The target is a bacterial thioredoxin-like fold domain-containing protein.

Target sequence: MKKVKIQIFSSGSPYCSSCVEILNLAEEIEKKYRNQVELVRLVGDEVMSKLEEYGFTCVPAMRVGERIKFEGLCPSLSTVEEAIKEELDGNKD

Starting antibody Fv, with the heavy chain (HC) and light chain (LC) each numbered sequentially: VH: QVQLQESGPGLVKPSQTLSLTCTVSGYSFSKRDFFNWIRQHPGKGLEWIGYITGSGVTLYNPSLKSRVTISRDTSKNQFSLKLSSVTAADTAVYYCARITRTLAYWGQGTLVTVSS VL: DVVMTQSPLSLPVTLGQPASISCRSSQSLLDPNGKTVGEWFQQRPGQSPRLLIYGLDNRASGVPDRFSGSGSGTDFTLKISRVEAEDVGVYYCYQPVHTPQTFGQGTKLEIK

Here is the predicted structure of the unmutated complex.
């Protein structure tokens, strides 16, 4: 079974509320989709200096699979669940 | 009332691993929390070691990153620090702290001495 | 690393007189909304640090109104309008925006 890769990008600053929210969302996704998702957290100043290399301009950011991207906000759980389902459907073979 | 309390050995031999635990009472871990380890060398200022969030994300001071592990045990309402390969330069008072935008709760601090 | 430079490092003050402590960061301290932030901690002898000021100029809960903070850009100031005996201790400025998070060297406030 091929897991959907999710990358989450956050500044790590306590002063960025949406960055904190996306980290909480990450834990919720891991709990609910443990067998279907491989989640990678990219946090801190090192990530901030490399955002363009990852294809982003701001944090928080998220990539679900290869093509689905969110940036500048923390998406809802249901929005991410739809993205996971779309990627799982694309991985069926 | 929220309280943080450090615990662990006060004396550690050089090259060994320093291990401390912070117990949080009066407050259950929230995913939005930042739980910090901060140390204060004798007669000197404060140095941030790193944090762990309630969701388990860690971030470490780059100067210590190769030797530091911070972990949590949410069932015991605890978070812990391990610092490997210690030298006399690691002698300090170690604090755990929950720091938010508007408030900070610090433990009372525990002195760890690295000596043969 | 962002360097937080405090001045003075030692501050003897007569009871009832004002005191002022400066801090300069080597980089701007902006939150994601572009707001300048910076914090002050107080450490009384034998005690853990205590938050005094957050977000440059907001007093933390339980902090007397004789403490005030101000600043712009990279320069921050902590003022005590009338120093009391309980104000003896070391004062640290602090930034949580950049990694590593860093503190100033500390300013030791003493009563003359």
């Amino acid at each position: 079974m091929k897991k959907v890769k999710i990358q989450i990008f956050s500044s790590g600053s306590p002063y960025c509320s949406s960055c904190v929210e996306i980290l909480n969302l990450a834990e919720e996704i891991e709990k609910k989709y443990r067998n279907q998702v491989e989640l990678v957290r990219l946090v801190g100043d090192e990530v901030m200096s490399k955002l363009e290399e990852y294809g982003f301009t701001c944090v928080p950011a998220m990539r679900v699979g290869e093509r689905i991207k969110f940036e500048g906000l923390c998406p809802s759980l249901s929005t991410v669940e739809e993205a996971i389902k779309e990627e799982l459907d694309g991985n069926k073979d | 009332q929220v309280q943080l309390q450090e615990s662990g050995p006060g004396l550690v031999k050089p090259s060994q691993t320093l291990s401390l635990t912070c117990t949080v009472s009066g407050y259950s871990f929230s995913k939005r929390d930042f739980f910090n380890w901060i140390r204060q060398h004798p007669g000197k200022g404060l140095e941030w070691i790193g944090y762990i969030t309630g969701s388990g994300v860690t971030l470490y001071n780059p100067s210590l990153k190769s030797r530091v592990t911070i972990s949590r045990d949410t069932s015991k309402n605890q978070f812990s620090l391990k610092l490997s390969s210690v030298t006399a330069a690691d002698t300090a008072v170690y604090y755990c702290a929950r720091i938010t935008r508007t408030l900070a709760y610090w433990g009372q601090g525990t002195l760890v001495t690295v000596s043969s | 690393d962002v360097v937080m430079t405090q001045s003075p490092l030692s501050l003897p003050v007569t009871l009832g007189q004002p005191a002022s402590i400066s801090c300069r960061s080597s980089q701007s301290l902006l939150d994601p909304n572009g707001k300048t932030v910076g914090e002050w901690f107080q450490q009384r002898p034998g005690q853990s640090p205590r938050l005094l000021i957050y977000g440059l100029d907001n007093r933390a809960s339980g902090v007397p109104d004789r403490f005030s903070g101000s600043g712009s850009g990279t320069d921050f100031t902590l003022k005590i309008s009338r120093v009391e005996a309980e104000d003896v201790g070391v004062y640290y400025c602090y930034q949580p925006v950049h990694t590593p998070q860093t503190f100033g060297q500390g300013t030791k406030l003493e009563i003359k």

All structures and all shifts in binding described here come from computation, and none has been checked by experiment.

Design 1, HC K31H + F34E + S55Q, is disfavored by the calculation relative to the starting Fv. Beforehand, HC F34 in CDR-H1 rests against target P14 and V20, HC K31 grazes target N24 and E28, and HC S55 in CDR-H2 just reaches target N24. The mutant cannot be placed reliably, so its contacts are unknown. A charged glutamate is a plausible misfit between proline and valine, but its effect cannot be separated from the other two. The starting Fv remains the running best.

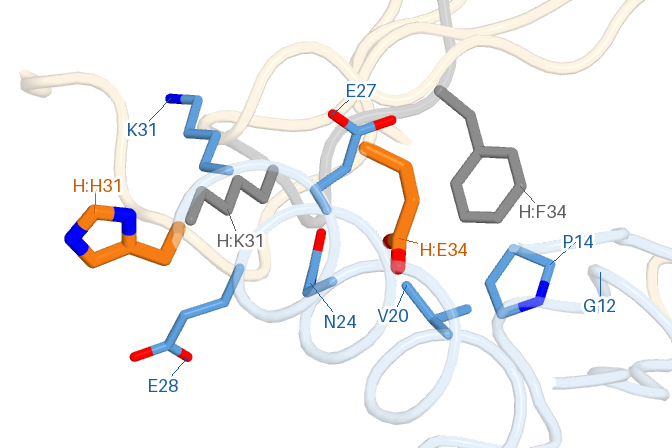
HC F34E and K31H near target P14, V20, N24 and E28, with old side chains in gray, new ones in orange and target residues in blue. The close-ups each come from a single predicted structure, whose polar contacts are dashed; a bond that most other predictions lack is treated as absent in the text.

Design 2, HC K31L + V57W with LC V37F, has lower predicted affinity and is dropped. In the running best, HC V57 in CDR-H2 touches target L23, and LC V37 in CDR-L1 touches target Y15. Both valines become much larger aromatics, while HC 31 loses its charge beside a polar stretch of target helix. Crowding is a possible cause, though there is no dependable model of the complex to show it.

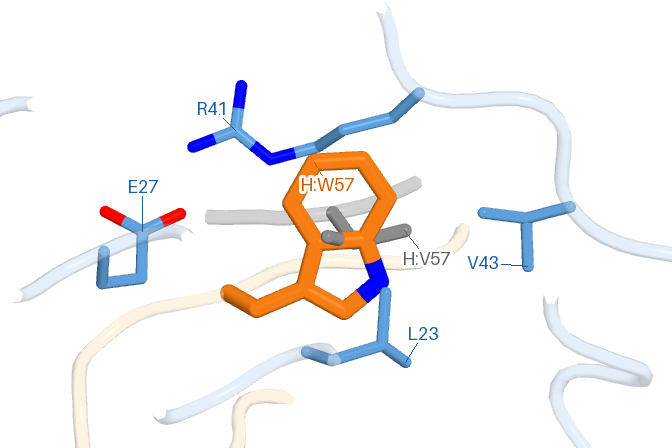
HC V57W with target L23, E27, R41 and V43.

Design 3, HC K31Y + F34R with LC P32L, is expected to reduce affinity sharply and is discarded. It removes the HC F34 ring from target P14 and V20, and the LC P32 ring in CDR-L1 from target Y15 and C16. The new binding mode is uncertain. Arginine brings a charge to a nonpolar patch and leucine may change the shape of CDR-L1, so either could contribute, as could the tyrosine.

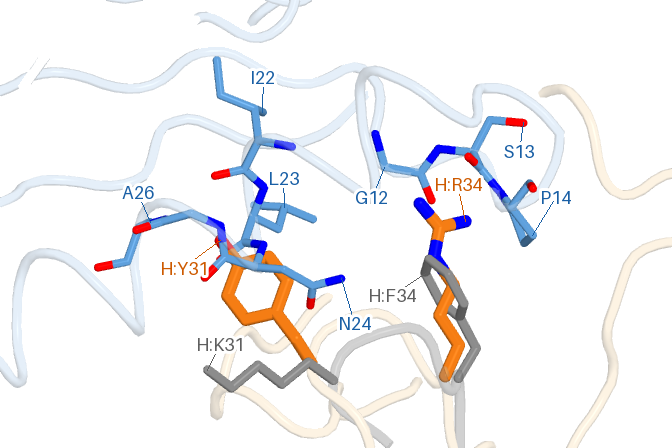
HC F34R and K31Y laid onto the earlier design's pose, with target residues including P14, L23 and N24.

Design 4, HC L103S, leaves predicted affinity essentially unchanged. Neither leucine nor serine at this CDR-H3 position keeps a steady contact with the target, which fits the flat result. Elsewhere, the hydrogen bond from the LC T99 backbone to target D45 disappears without an evident cost. The mutation is not kept.

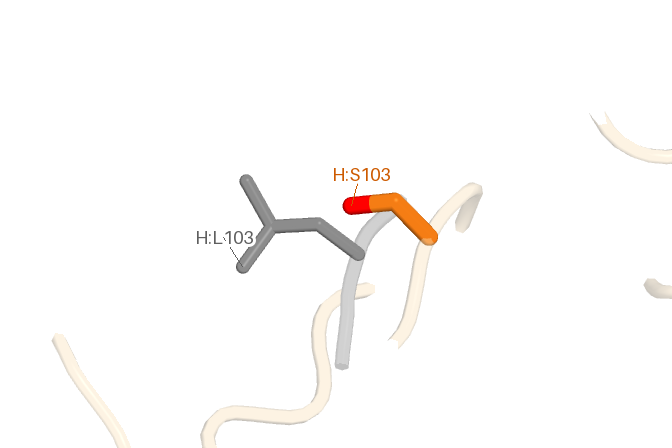
HC L103S, with no target residue close enough to be drawn.

For design 5, HC L59I + R101K with LC P32V, predicted affinity is lower, and the starting Fv stays in place. HC L59 in CDR-H2 originally lies against V43 on a target strand, HC R101 in CDR-H3 against target Y15, and LC P32 against target Y15 and C16. The mutations look conservative, yet isoleucine branches closer to the backbone than leucine, and lysine lacks the flat guanidinium that can lie along an aromatic ring. The mutant's pose is too uncertain to tell which difference matters.

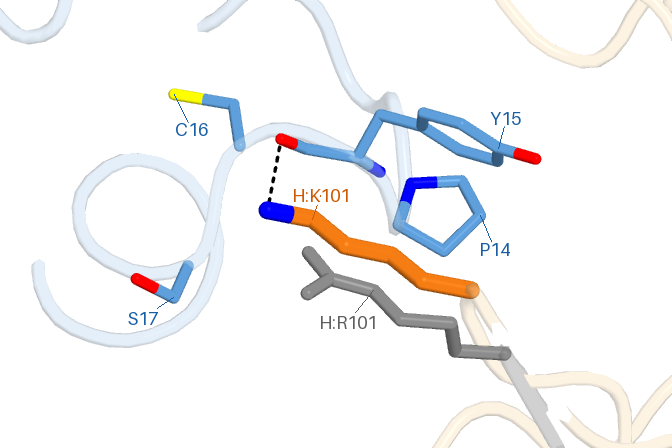
HC R101K beside target P14, Y15, C16 and S17.

Design 6, LC D31S, is disfavored by the calculation and is set aside. The aspartate in CDR-L1 is among the residues that surround target Y15, and with serine the complex no longer settles into a trustworthy pose. Because this is a lone mutation, the loss belongs to this position. The shorter, neutral side chain may cover Y15 less well or give the loop less support.

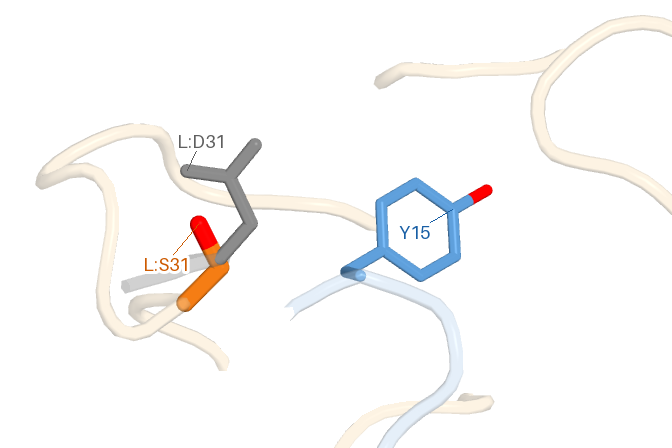
LC D31S next to target Y15.

Design 7, HC F34Y + R101Y with LC Q101W, makes little difference to predicted affinity. HC Y34 keeps the contacts of phenylalanine with target P14 and V20. HC Y101 only brushes target P14 and Y15, whereas arginine sat firmly against Y15. In CDR-L3, LC W101 turns a glancing contact with target P14 into proper packing. HC K31 also gains a salt bridge with target E27, and the LC T99 side chain bonds to the target D45 backbone. Gains and losses may cancel, and none of the mutations is carried forward.

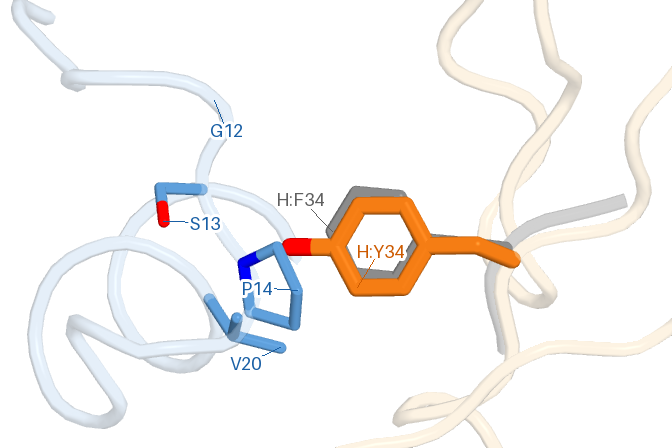
HC F34Y with target G12, S13, P14 and V20.

Design 8, LC P96Q, is expected to enhance affinity greatly. Proline at this CDR-L3 position contacts only target Y15. Glutamine lies against both P14 and Y15, and its backbone forms a hydrogen bond to target S13. Nearby, LC V97 now reaches Y15 and the LC T99 side chain bonds to the target D45 backbone. Removing proline frees a backbone NH and relaxes a conformational restraint, which probably lets CDR-L3 fit more closely along the target loop. This design becomes the running best, and the following designs build on it.

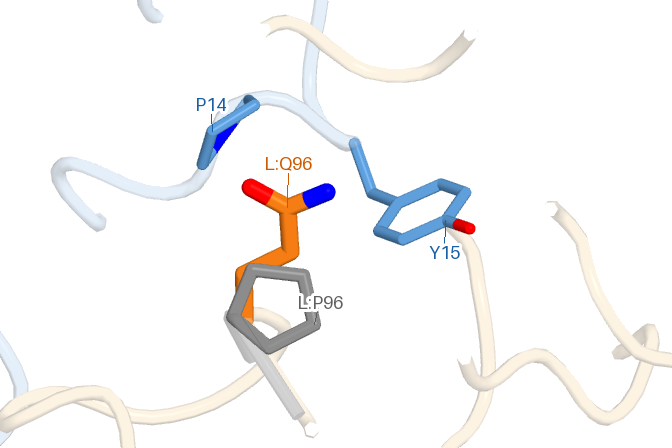
LC P96Q against target P14 and Y15.

Design 9, HC F34I + L59F with LC V97P, has much lower predicted affinity than the new running best and is dropped. The replaced residues all touch the target: HC F34 at P14 and V20, HC L59 at V43 and G44, and LC V97 at Y15. No reliable pose emerges for the mutant. All the replacements are nonpolar, which suggests that shape matters as well as hydrophobicity, and a proline beside LC Q96 may stiffen CDR-L3 again.

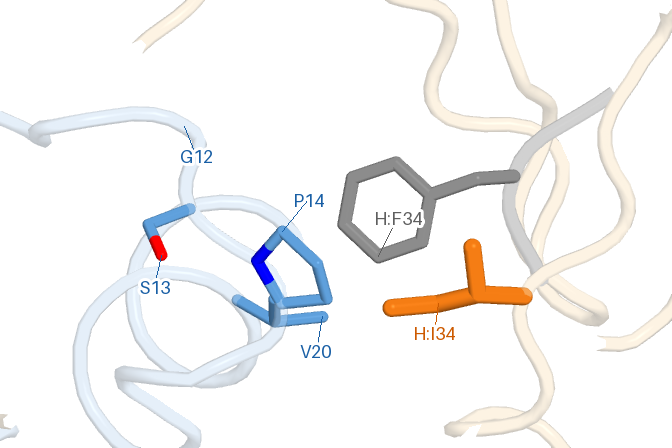
HC F34I with target G12, S13, P14 and V20.

Design 10, LC Q96L, is expected to reduce affinity, so glutamine stays. Leucine preserves the backbone hydrogen bond to target S13 and the packing against P14 and Y15, so neither is unique to glutamine. The visible loss is further along the loop, where the LC T99 side chain lets go of the target D45 backbone. A small shift in CDR-L3 could be responsible, but the contacts at position 96 itself do not explain the result.

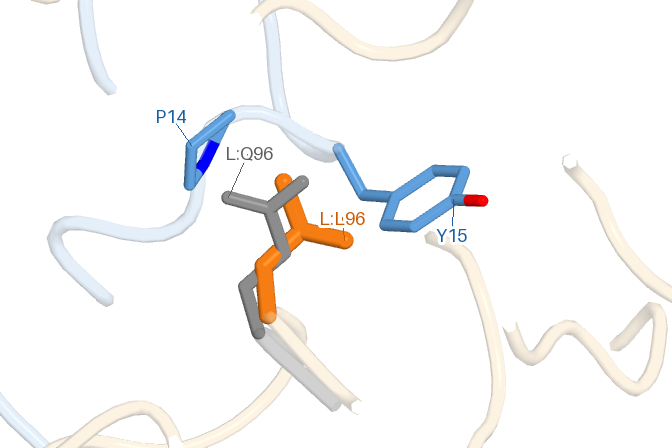
LC Q96L against target P14 and Y15.

The calculation strongly disfavors design 11, LC G38V + G55I + Q96E, and it is not kept. In the running best, LC G38 in CDR-L1 sits at the edge of target Y15, the LC G55 backbone in CDR-L2 hydrogen bonds to Y15, and LC Q96 engages target S13, P14 and Y15. The mutant's placement is unresolved. Branched side chains in place of glycines could crowd the tyrosine, and glutamate would put a charge against an uncharged part of the loop.

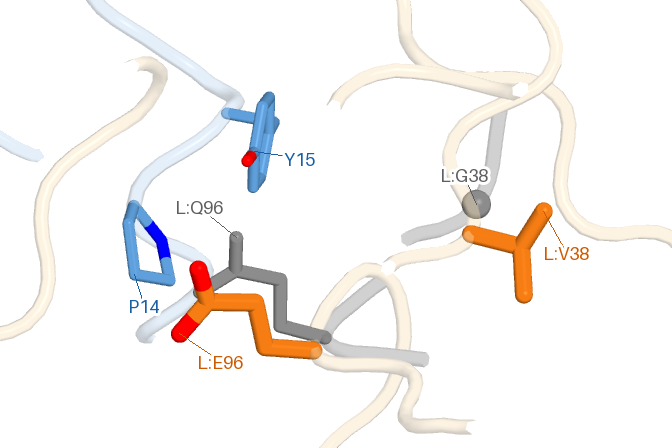
LC Q96E and G38V near target P14 and Y15.

With design 12, HC F34E + S55D and LC D31Y, predicted affinity is far lower, and the running best is unchanged. Before mutation, HC F34 covers target P14 and V20, HC S55 lies against target E27, and LC D31 flanks target Y15. The new contacts cannot be read with any confidence. Aspartate beside E27 would be expected to repel it, glutamate again replaces a ring on a nonpolar patch, and tyrosine adds bulk beside Y15. Their separate costs are unknown.

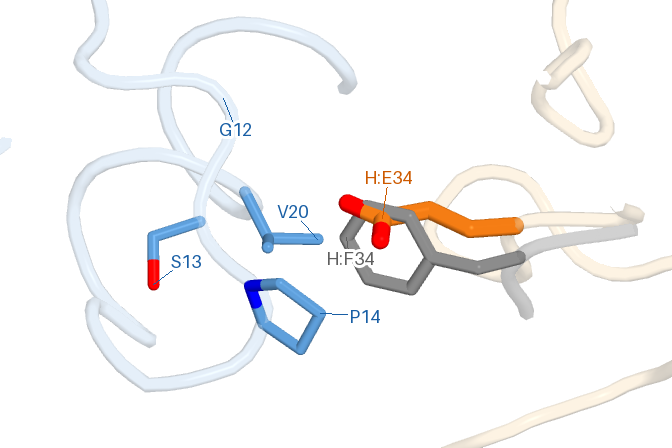
HC F34E laid onto the earlier design's pose, with target G12, S13, P14 and V20.

Design 13, LC Q101W, is about neutral in the calculation. Glutamine only skims target G12 and P14, while the larger indole spreads across G12, S13 and P14. LC T99 also picks up target G44, but HC L59 loses G44 and LC V97 loses target Y15. Tryptophan seems to fit here while redistributing contact with no net benefit. It is not adopted at this point.

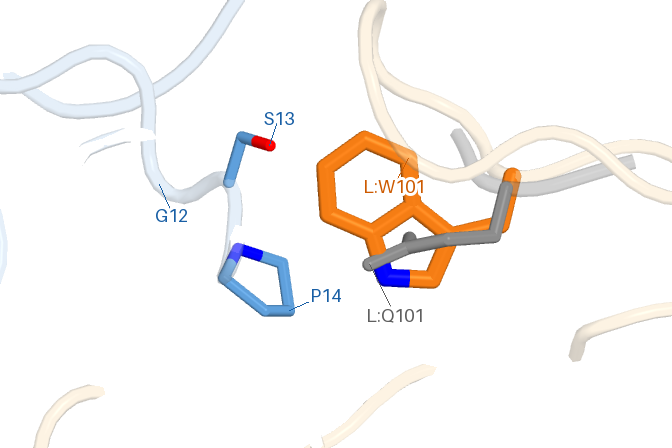
LC Q101W with target G12, S13 and P14.

A large drop in affinity is predicted for design 14, HC L59I with LC V37D + Y54T, and it is discarded. The Fv shifts on the target. HC I59 touches target L23 and V43 instead of V43 and G44, and LC D37 still meets target Y15, now with a charged side chain. LC 54, in the framework, has no steady contact before or after. New contacts appear, including a hydrogen bond from LC Q27 to target D45. However, HC R72 loses its salt bridge with target E27, HC K31 leaves target N24, and LC D31 leaves Y15. The shifted arrangement apparently gives up more than it gains.

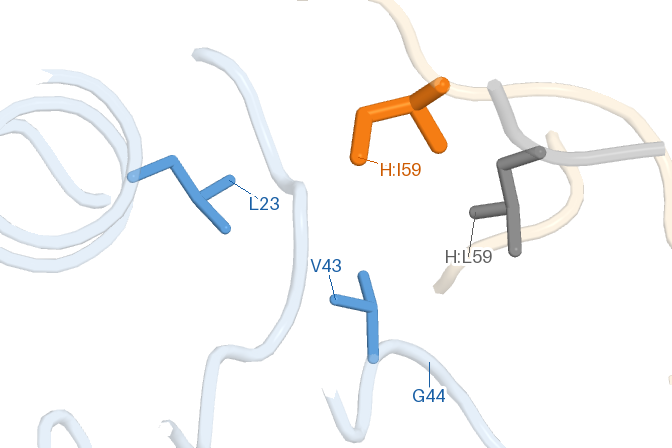
HC L59I with target L23, V43 and G44.

Design 15, LC V37L + G38A + V97I, is strongly disfavored by the calculation and goes no further. Each mutation adds a single carbon near target Y15. LC L37 and I97 still touch the tyrosine, and the I97 backbone bonds to target S13, but A38 loses the faint contact that glycine had. The pose moves, bringing HC L59 and LC T99 onto target G12 and breaking the contacts of HC R72 with target E27, HC K31 with N24, and HC L59 with G44. The space around Y15 may be too tight for these additions together.

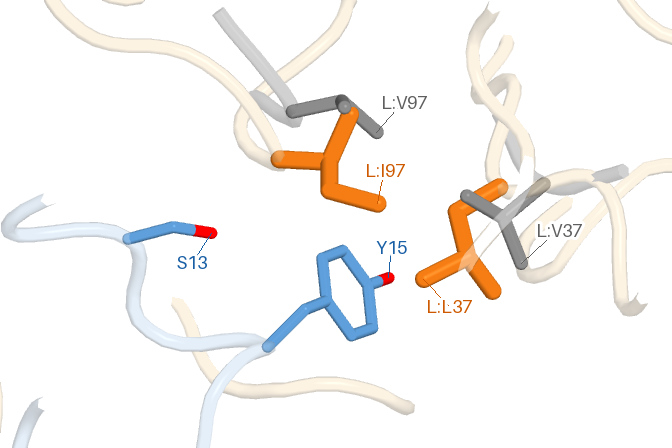
LC V97I and V37L near target S13 and Y15.

Predicted affinity is lower for design 16, LC T99Q, so threonine is retained. In CDR-L3, T99 holds target D45 through both its backbone and its hydroxyl. Glutamine keeps the backbone bond, but its longer side chain goes to target G12, touching it and bonding to its backbone. The HC R72 salt bridge with target E27 is lost, along with the contacts of HC K31 with N24 and HC L59 with G44. The short hydroxyl side chain seems better matched to the spacing here.

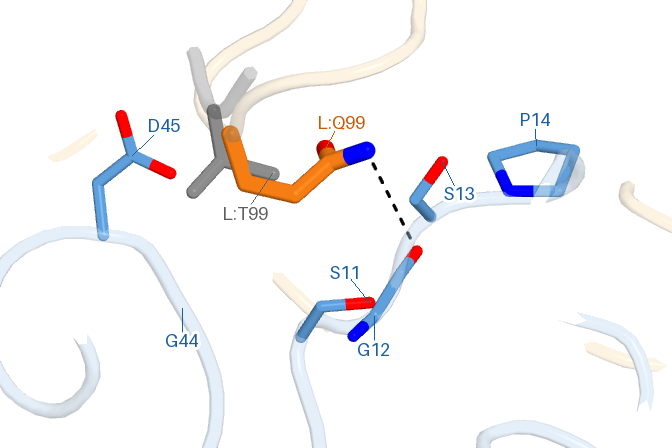
LC T99Q with target residues including G12, G44 and D45.

Design 17, HC Y51P, is expected to reduce affinity and is not carried forward. The tyrosine in CDR-H2 hydrogen bonds to the backbone of target G12, whereas proline makes no lasting contact. HC R72 also loses target E27 and ends up near the like charge of target K31. HC K31 trades packing on target N24 for a backbone hydrogen bond, LC T99 gains a bond to the target S11 backbone, and HC L59 leaves target G44. Both the missing hydroxyl and a proline-induced change in the backbone could contribute.

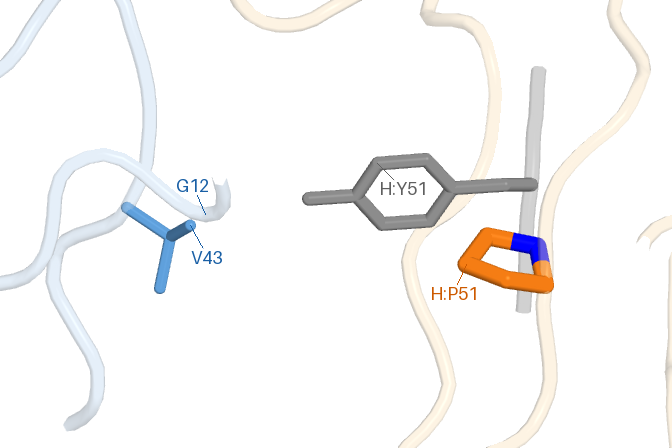
HC Y51P with target G12 and V43.

Design 18, LC P32S + Q96L + Q101W, has higher predicted affinity and becomes the running best. LC S32 exchanges the packing of proline on target Y15 and C16 for a hydrogen bond between its own backbone and that of Y15. LC L96 keeps the contacts with target S13, P14 and Y15, and LC W101 lies against P14. HC L59 loses target G44, and LC V97 loses Y15. On the same background, Q96L alone is disfavored and Q101W alone is neutral, which points to P32S or to cooperation among the mutations. Serine is never tested alone, so the two explanations remain open.

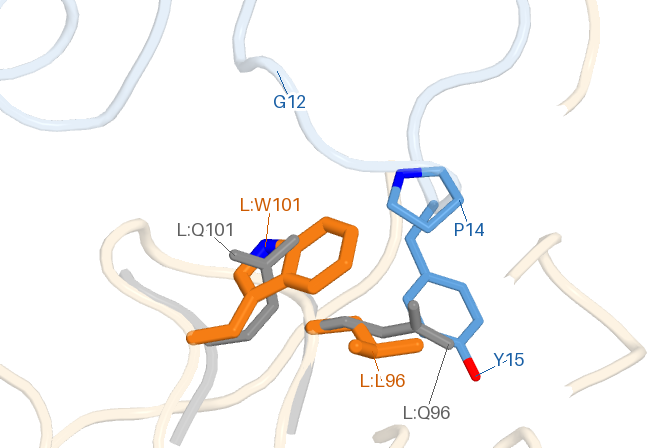
LC Q96L and Q101W with target G12, P14 and Y15.

Design 18 is the best overall. It differs from the starting Fv by LC P32S + P96L + Q101W, its interface is modelled with confidence, and its predicted affinity is much higher than at the start.

Final Fv: VH: QVQLQESGPGLVKPSQTLSLTCTVSGYSFSKRDFFNWIRQHPGKGLEWIGYITGSGVTLYNPSLKSRVTISRDTSKNQFSLKLSSVTAADTAVYYCARITRTLAYWGQGTLVTVSS VL: DVVMTQSPLSLPVTLGQPASISCRSSQSLLDSNGKTVGEWFQQRPGQSPRLLIYGLDNRASGVPDRFSGSGSGTDFTLKISRVEAEDVGVYYCYQLVHTPWTFGQGTKLEIK

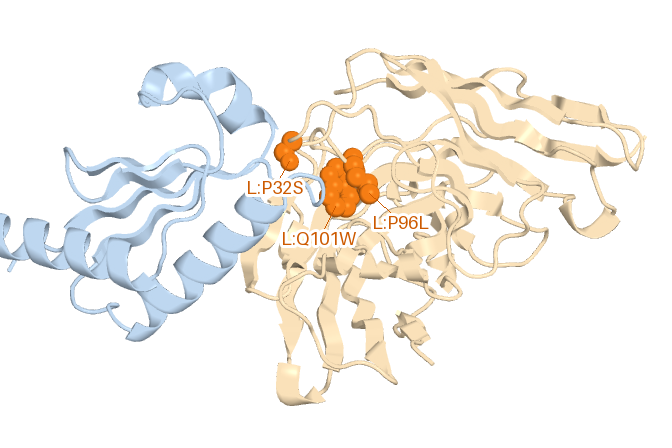
The whole final complex, with the target in pale blue, the binder in pale orange and the side chains that differ from the start as orange spheres.

The predictions favor a binder that closely surrounds the target loop from G12 to Y15. Target Y15 is the center, with LC D31, V37 and L96 and HC R101 against it, and hydrogen bonds from LC E39 and the backbones of LC S32 and G55. The clearest gain comes from replacing proline at LC 96, where glutamine and leucine both allow a backbone bond to target S13, although glutamine does better in the direct comparison. Serine at LC 32 is part of a favored combination, whereas leucine and valine there appear only in disfavored ones, so removing that proline may not be enough by itself. Target P14 suits an aromatic ring at HC 34 and tolerates tryptophan at LC 101.

Around that center, the calculation prefers tyrosine to proline at HC 51 for the target G12 backbone, threonine to glutamine at LC 99 for target D45, and aspartate to serine at LC 31. The best design keeps medium-sized aliphatic residues at HC 57 and 59 against target L23 and V43. It meets target N24 and E27 with a small polar HC S55 and the positive charges of HC K31 and R72. On the weaker evidence of combined mutations, the predictions argue against a charge at HC 34, an acid at HC 55, extra bulk at LC 37, 38 and 55, and changes that pull HC R72 away from target E27.